How does a small protein grip a surface that mixes exposed strand backbone, hydrophobic side chains and charges of both signs? It has to cover the greasy parts while finding partners for the polar groups it takes away from water. That is the problem at this site on a bacterial CdiA-CT RNase A domain-containing protein, from Acidobacteriota.

The target: MGRSDGELRERLARERNISAASTWTDRNTAENTVGEALHANRARIESWQARGYPRPNLALHFDAGRVIGRSMMHGESQSSPCTRSVIVLKADGAADFHVLTTYPEGRD

The starting binder, a 78-residue miniprotein: SELDEIRKKYPDQYNAGIKVAREEFDDPSIVATEGKYVIPSASLPVLKFRLISKKTGKKYRAWVYIDLNAIDVQPDNN

Structure prediction before any mutation:
């Protein structure tokens, strides 16, 4: 959360196989964005939970319409702003779920 | 092609992405036209497919997160 361009470059050097390194602006931005994504996708989430098994977990792509983080690809000297993010959900039963992972989505 | 390599190496995930697309859009003619393997910032491999309806010509994008067994399918407006 809130990583510098230097930290993103160091990660890209360590993890040569990732297409980009991204960071949320801060924790509050990450939490608010996930909340917005869940609210905006409520009908889709309910439909997913109502389907029978087997059913894959749900990945959501959400555009907050504002800068929520930054992303850097290999060979770039500066990060670029992100407005989009990925939120992956796993069902915990008929009515419950939890967030498995979330990250700002760059141009990769 | 990378699509062919993905289909051979990850047949279950390839088929799952197409199945979800066909179910969500009620269109059994949807097929994959491109595929690529990407490891994004979360370090979780994803298969990115481009799909097309043979019936309507509409295009879709399917992302299949291999290790999480998670899928998103959306219309592809580009």
């Amino acid at each position: 959360m809130g990583r510098s361009d230097g930290e993103l470059r160091e990660r890209l050097a360590r993890e040569r196989n990732i297409s980009a390194a991204s960071t949320w602006t801060d924790r509050n931005t990450a939490e608010n964005t996930v909340g917005e994504a869940l609210h905006a996708n409520r009908a889709r989430i309910e439909s997913w939970q109502a389907r029978g098994y087997p059913r894959p977990n749900l990945a959501l792509h959400f555009d907050a319409g504002r800068v929520i983080g930054r992303s850097m690809m290999h060979g770039e000297s500066q990060s670029s702003p992100c407005t989009r993010s990925v939120i992956v959900l796993k069902a915990d039963g008929a009515a419950d779920f939890h967030v498995l992972t979330t990250y700002p989505e760059g141009r990769d | 092609s990378e699509l062919d390599e993905i289909r051979k190496k990850y047949p279950d995930q390839y088929n799952a992405g197409i199945k979800v697309a066909r179910e969500e859009f009620d269109d059994p003619s949807i097929v994959a036209t491109e595929g690529k393997y990407v490891i994004p910032s979360a370090s979780l491999p994803v298969l990115k497919f481009r799909l097309i309806s043979k019936k309507t010509g509409k295009k879709y994008r399917a992302w299949v997160y291999i290790d999480l067994n998670a899928i998103d399918v959306q219309p592809d407006n580009n």

All structures here are models, and the effects on binding are predicted from them rather than measured. Each mutant is made from the running best and compared with it.

What does V73T, in the binder's fourth strand, do?

Prediction: The mutant comes out ahead and becomes the running best. Valine only grazes the target's Arg44, whereas Thr73 hydrogen-bonds to it through its backbone. Threonine keeps valine's strand-friendly branched shape, and its polarity may suit this charged neighbourhood.

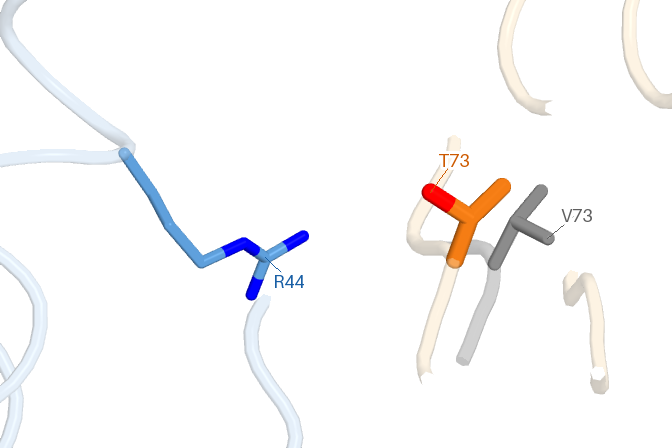
V73T beside Arg44, with the old side chain gray, the new one orange and the target's residues blue. Dashes in these pictures mark polar contacts in a single prediction; the discussion ignores those that don't recur across predictions.

How does the binder's first strand respond to I39W?

Prediction: The modelled interaction gets weaker. Ile39 rests against the target's Asn17 and Ile18 and pairs backbones with Ser19. Tryptophan loses Ile18 and the pairing, while the binder's neighbouring Pro40 and Ser41 let go of the target's Tyr103 and Arg11, respectively. The broad ring probably displaces this stretch, so isoleucine stays.

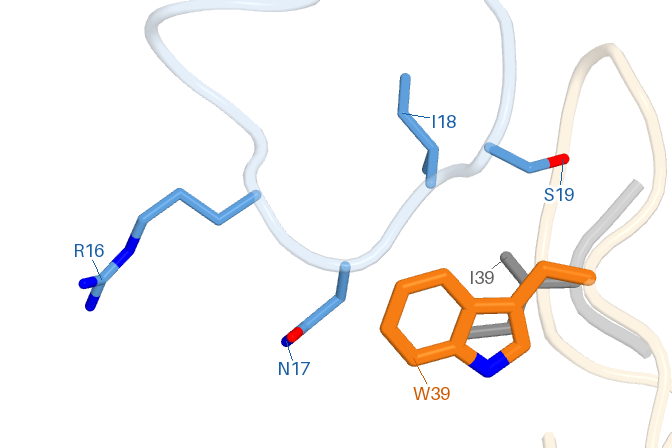
I39W with target residues Asn17, Ile18 and Ser19, the old binder overlaid on the new pose.

What follows from Y65D, in the third strand?

Prediction: The effect is negative. Tyr65 lies on the target's Ala59 and Val86 and hydrogen-bonds to His61 and Tyr103. Aspartate makes no lasting contact. A short, charged side chain seems a poor cover for this largely hydrophobic patch.

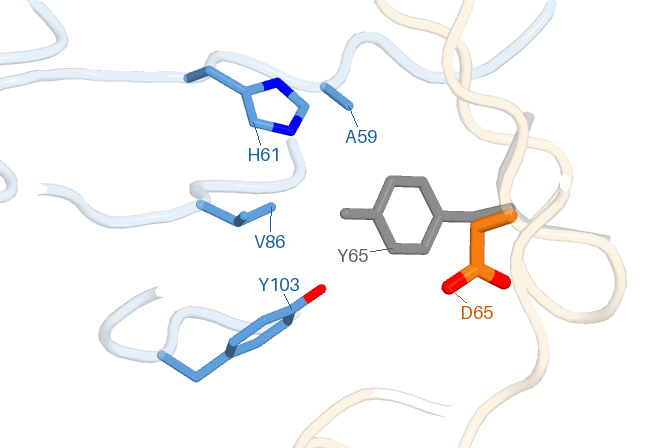
Y65D with the target's Ala59, His61, Val86 and Tyr103.

How does a long, flexible side chain fare in I39R?

Prediction: This mutant falls behind. Arginine still touches the target's Asn17 but, like tryptophan, gives up Ile18 and the backbone pairing with Ser19. Flexibility apparently cannot replace isoleucine's compact hydrophobic shape.

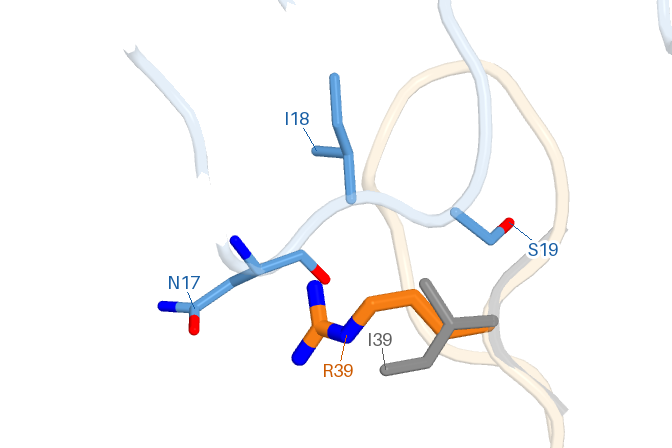
I39R near the target's Asn17, Ile18 and Ser19, with the old binder superimposed on the new pose.

What does a hydroxyl bring to the fourth strand in A70S?

Prediction: The result is about level, and alanine is retained. Ala70 sits against the target's Asn57, while serine hydrogen-bonds to the backbone of Asn57 and Ala59. Elsewhere, the binder's Ser43 loses its bonds to the target's Arg11 and Glu15, so gains and losses may cancel.

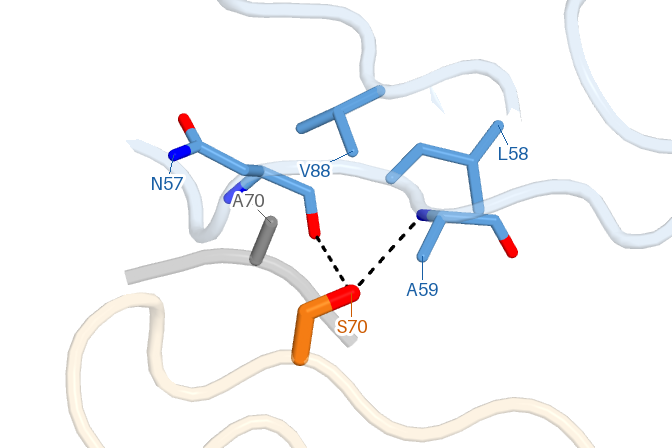
A70S alongside target residues Asn57, Leu58 and Ala59.

What happens when V20K puts a charge on the binder's second helix?

Prediction: The modelled interaction hardly changes, so valine remains. Val20 only brushes the target's Arg51, and lysine brings a like charge near it. At such a peripheral position, water may screen the repulsion.

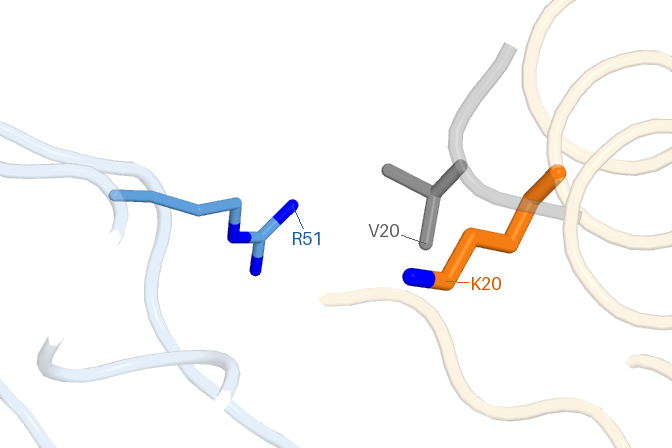
V20K next to the target's Arg51.

Where does W63N, in the third strand, leave the design?

Prediction: It ends up far behind. Trp63 lies against the target's His61, whereas asparagine leaves that residue and scarcely reaches Glu105. The binder's Tyr65 also loses its hydrogen bond to His61. A small amide probably cannot supply the flat surface that an aromatic ring offers histidine.

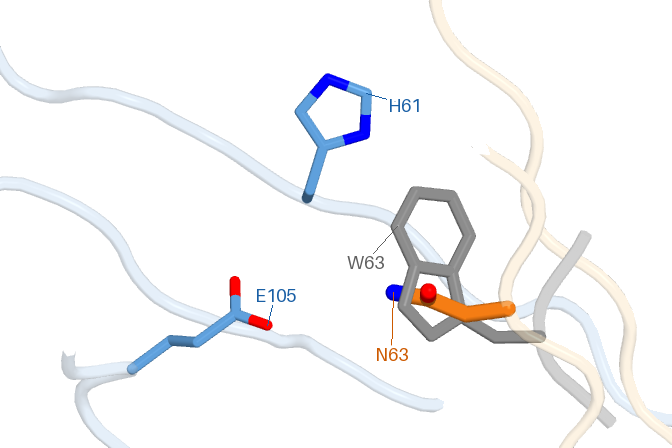
W63N with His61 and Glu105 of the target.

What comes of removing a hydroxyl with Y65F?

Prediction: The modelled interaction gets stronger, making this the running best. Phenylalanine forfeits tyrosine's hydrogen bonds to the target's His61 and Tyr103, but nestles against those residues as well as Ala59, Val86 and Val88. Taken with the aspartate mutant, this suggests that the patch rewards a hydrophobic ring more than a polar group.

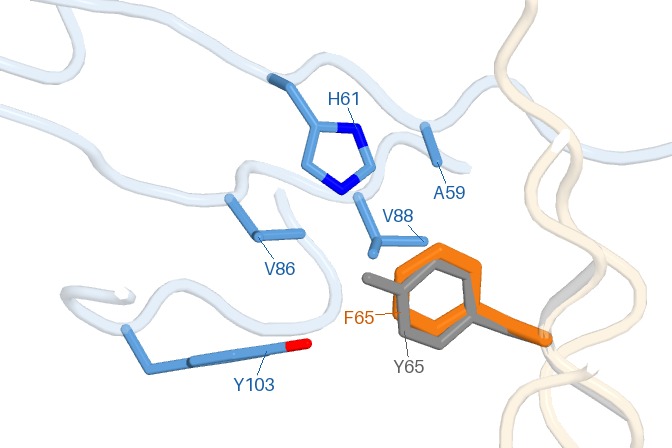
Y65F among target residues Ala59, His61, Val86, Val88 and Tyr103.

What is the effect of S43G, in the binder's second strand?

Prediction: It is negative. Ser43 hydrogen-bonds to the target's Arg11 and Glu15, as a hydroxyl can both accept and donate. Glycine has only slight contact with Arg11. The missing bonds, perhaps along with a looser strand, could explain the decline.

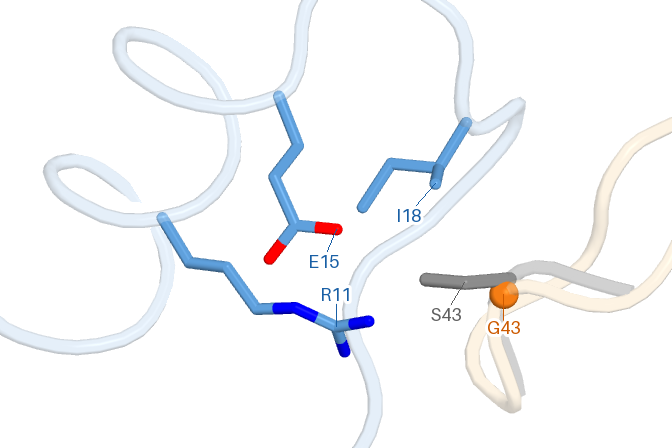
S43G facing the target's Arg11, Glu15 and Ile18.

How does a purely hydrocarbon ring do in I39F?

Prediction: The mutant comes out behind. Phenylalanine preserves the backbone pairing with the target's Ser19, yet it too loses Ile18, and the binder's Pro40 leaves the target's Tyr103. Tryptophan and arginine share these losses, which points to isoleucine's shape mattering beyond hydrophobicity alone.

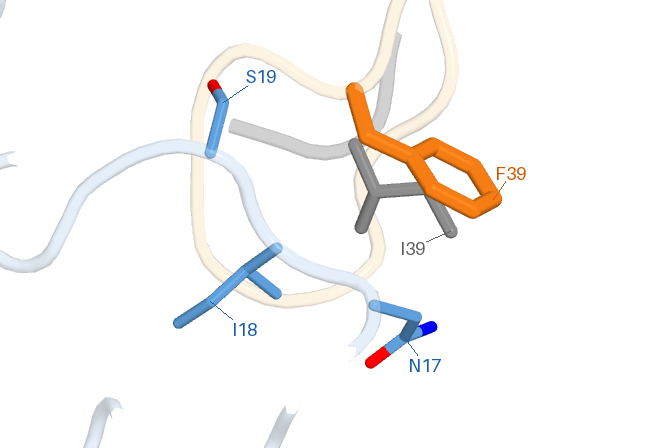
I39F beside Asn17, Ile18 and Ser19 of the target.

What happens to the complex with D72M, in the fourth strand?

Prediction: The modelled interaction gets much weaker. Asp72 forms a salt bridge with the target's Arg44, hydrogen-bonds to His61 and touches Ala59 and Leu60. In the mutant the binder adopts a different pose, with methionine against the target's Val34 and Val99. The carboxylate likely helps fix where the binder sits.

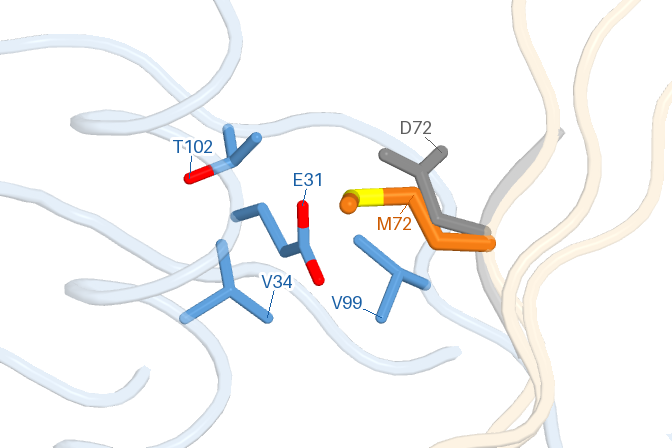
D72M with target residues Val34 and Val99, the old binder overlaid on the new pose.

How does one aromatic residue compare with another in W63Y?

Prediction: Neither comes out clearly ahead, and tryptophan stays. Tyrosine lacks tryptophan's hydrogen bond to the target's His61 but still lies against it. Set beside asparagine, this suggests that the aromatic face is what counts here.

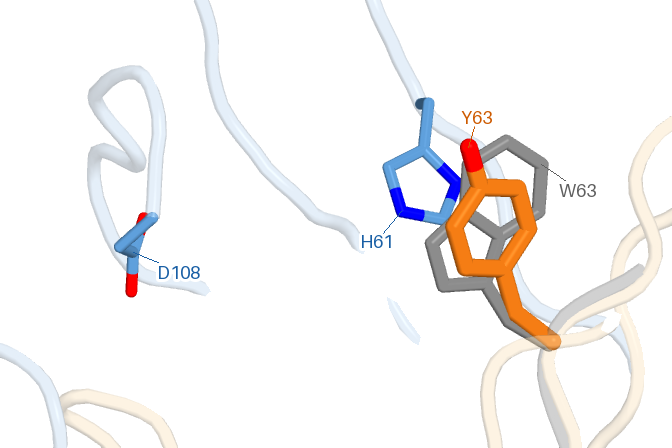
W63Y near the target's His61 and Asp108.

What does N69G do at the start of the fourth strand?

Prediction: The effect is strongly negative. Asn69 pairs backbones with the target's Asn57, and glycine does the same, so the direct contacts do not explain the drop. Farther along, the binder's Asp72 loses contact with the target's Leu60 and the backbone of His61. Added flexibility might unsettle the strand.

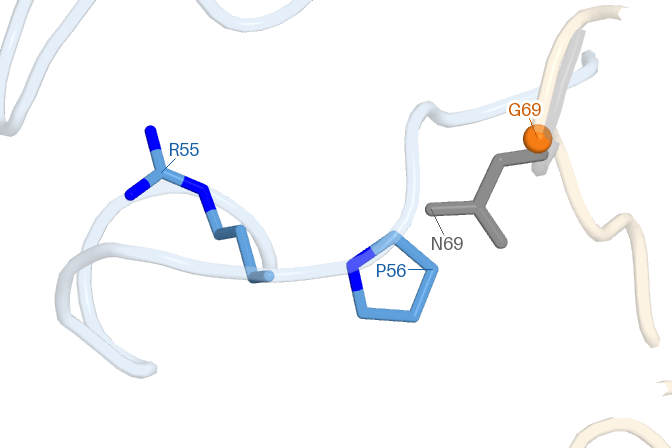
N69G beside target residues Arg55 and Pro56.

What follows when P40D places an acid in the first strand?

Prediction: The mutant comes out ahead and takes over as the running best. Proline simply leans on the target's Tyr103; aspartate keeps that contact and adds a hydrogen bond, despite the like charge of the target's Glu105 nearby. The binder's Ser41 also changes partners, losing some bonding to the target's Arg11 and Ser22 while engaging Pro104 and Glu105. The new bond and this rearrangement may both contribute.

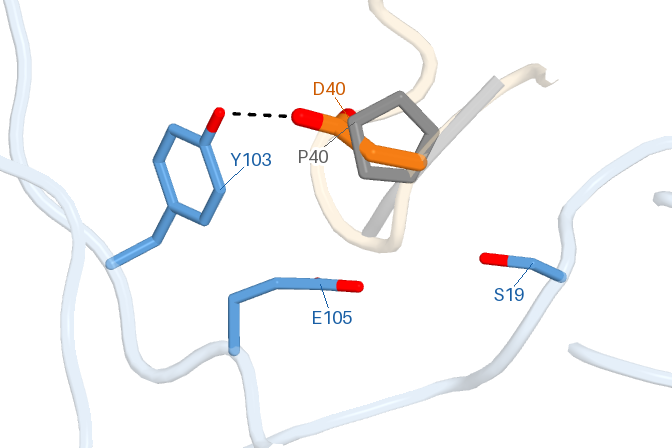
P40D with the target's Ser19, Tyr103 and Glu105.

How does the adjoining binder loop take S41N?

Prediction: The modelled interaction weakens. Ser41 touches the target's Ala21 and hydrogen-bonds to Arg11, Ser22, Pro104 and Glu105. Asparagine picks up Ser19, Ala20 and Tyr103 but loses Ala21 and Glu105. The smaller hydroxyl seems to fit this polar network better.

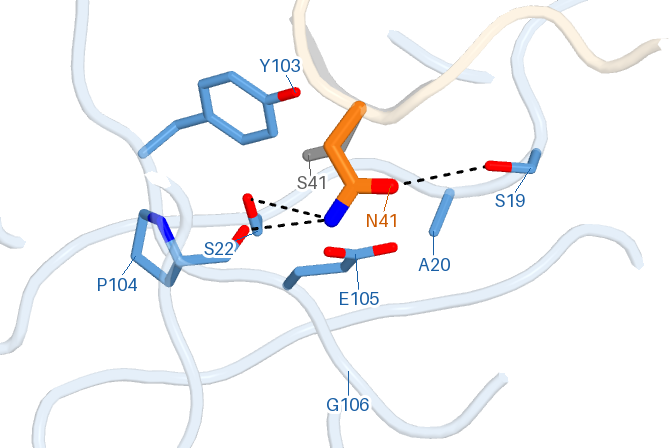
S41N among target residues Ser19, Ala20, Ser22, Tyr103, Pro104 and Glu105.

What does L44Y change in the second strand?

Prediction: The effect is about neutral, so leucine is kept. Leu44 contacts the target's Tyr103, and tyrosine extends to Thr101 as well. Meanwhile the binder's Leu68 trades the target's Val88 for Thr101, suggesting that packing is redistributed with little net gain.

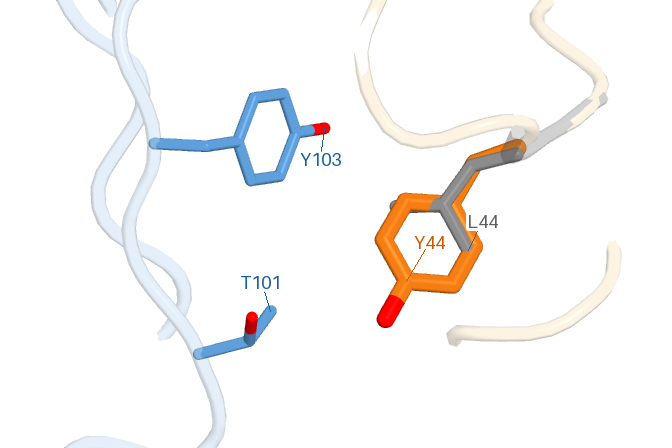
L44Y next to the target's Thr101 and Tyr103.

How does a branched side chain fare in A70V?

Prediction: This mutant lands far behind. Valine reaches beyond alanine's contact with the target's Asn57 to Leu58 and Ala59, but the binder's Glu24 loses its salt bridges with the target's Arg44 and Arg51. Since serine is tolerated, the likely trouble is bulk that shifts the binder. Touching more residues need not mean fitting better.

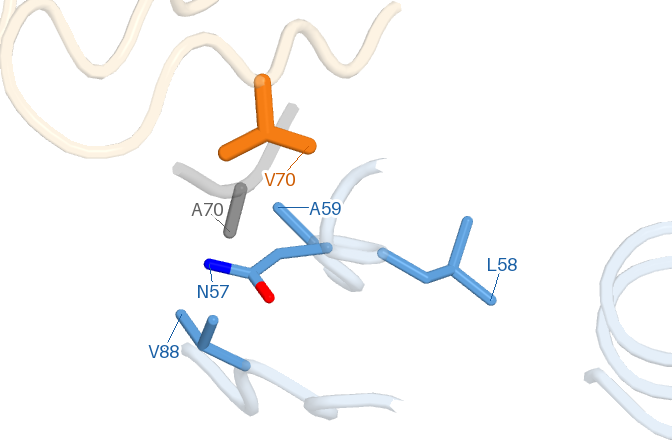
A70V with Asn57, Leu58, Ala59 and Val88 of the target.

And what does branching do one position earlier, in N69I?

Prediction: The effect is sharply negative. Asn69 pairs backbones with the target's Asn57, but the mutant yields no reliable pose, so its contacts cannot be interpreted. With glycine also far behind, asparagine may support a local conformation that neither replacement maintains.

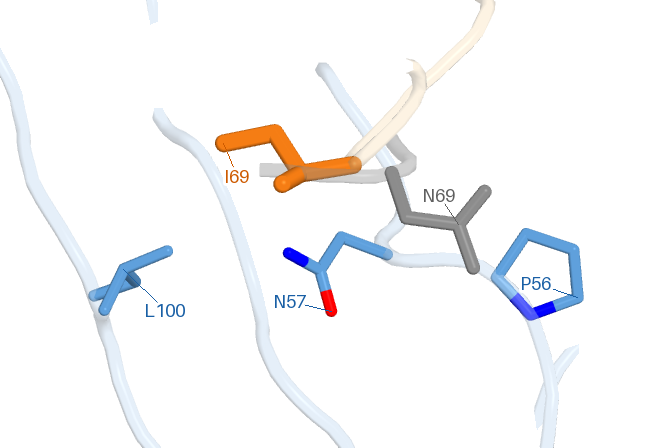
N69I near target residues Pro56, Asn57 and Leu100.

The best design overall carries V73T, Y65F and P40D. It comes out far ahead of the start in the prediction, and its interface is modelled with confidence.

Its sequence: SELDEIRKKYPDQYNAGIKVAREEFDDPSIVATEGKYVIDSASLPVLKFRLISKKTGKKYRAWVFIDLNAIDTQPDNN

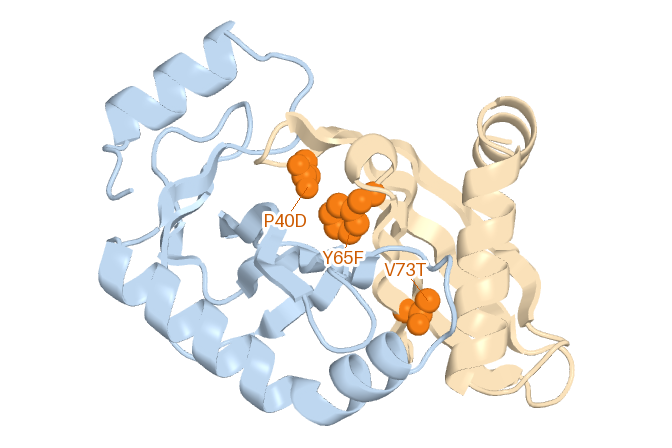
The whole final complex, with the target pale blue, the binder pale orange and the side chains that differ from the start as orange spheres.

So what does this target want? The predictions favor a binder that pairs backbones with the target's Asn57 and Ala59 on one side and Ser19 on the other. Along the binder's fourth strand, they favor asparagine at 69, a small residue at 70, aspartate at 72 facing the target's Arg44 and His61, and threonine at 73. Between the paired strands they favor aromatic cover: tryptophan or tyrosine at binder position 63 against the target's His61, and phenylalanine at 65 over its Ala59 and Val86.

Around the first strand, the preferred binder residues are isoleucine at 39 against the target's Ile18, aspartate at 40 beside its Tyr103, and serines at 41 and 43 for hydrogen bonds with its Ser22, Glu105, Arg11 and Glu15. Binder positions 20 and 44 appear more forgiving. The predictions argue against larger side chains at 39, 41 or 70, small polar replacements for the rings at 63 and 65, glycine at 43 or 69, isoleucine at 69, and trading the charge at 72 for a hydrophobic side chain.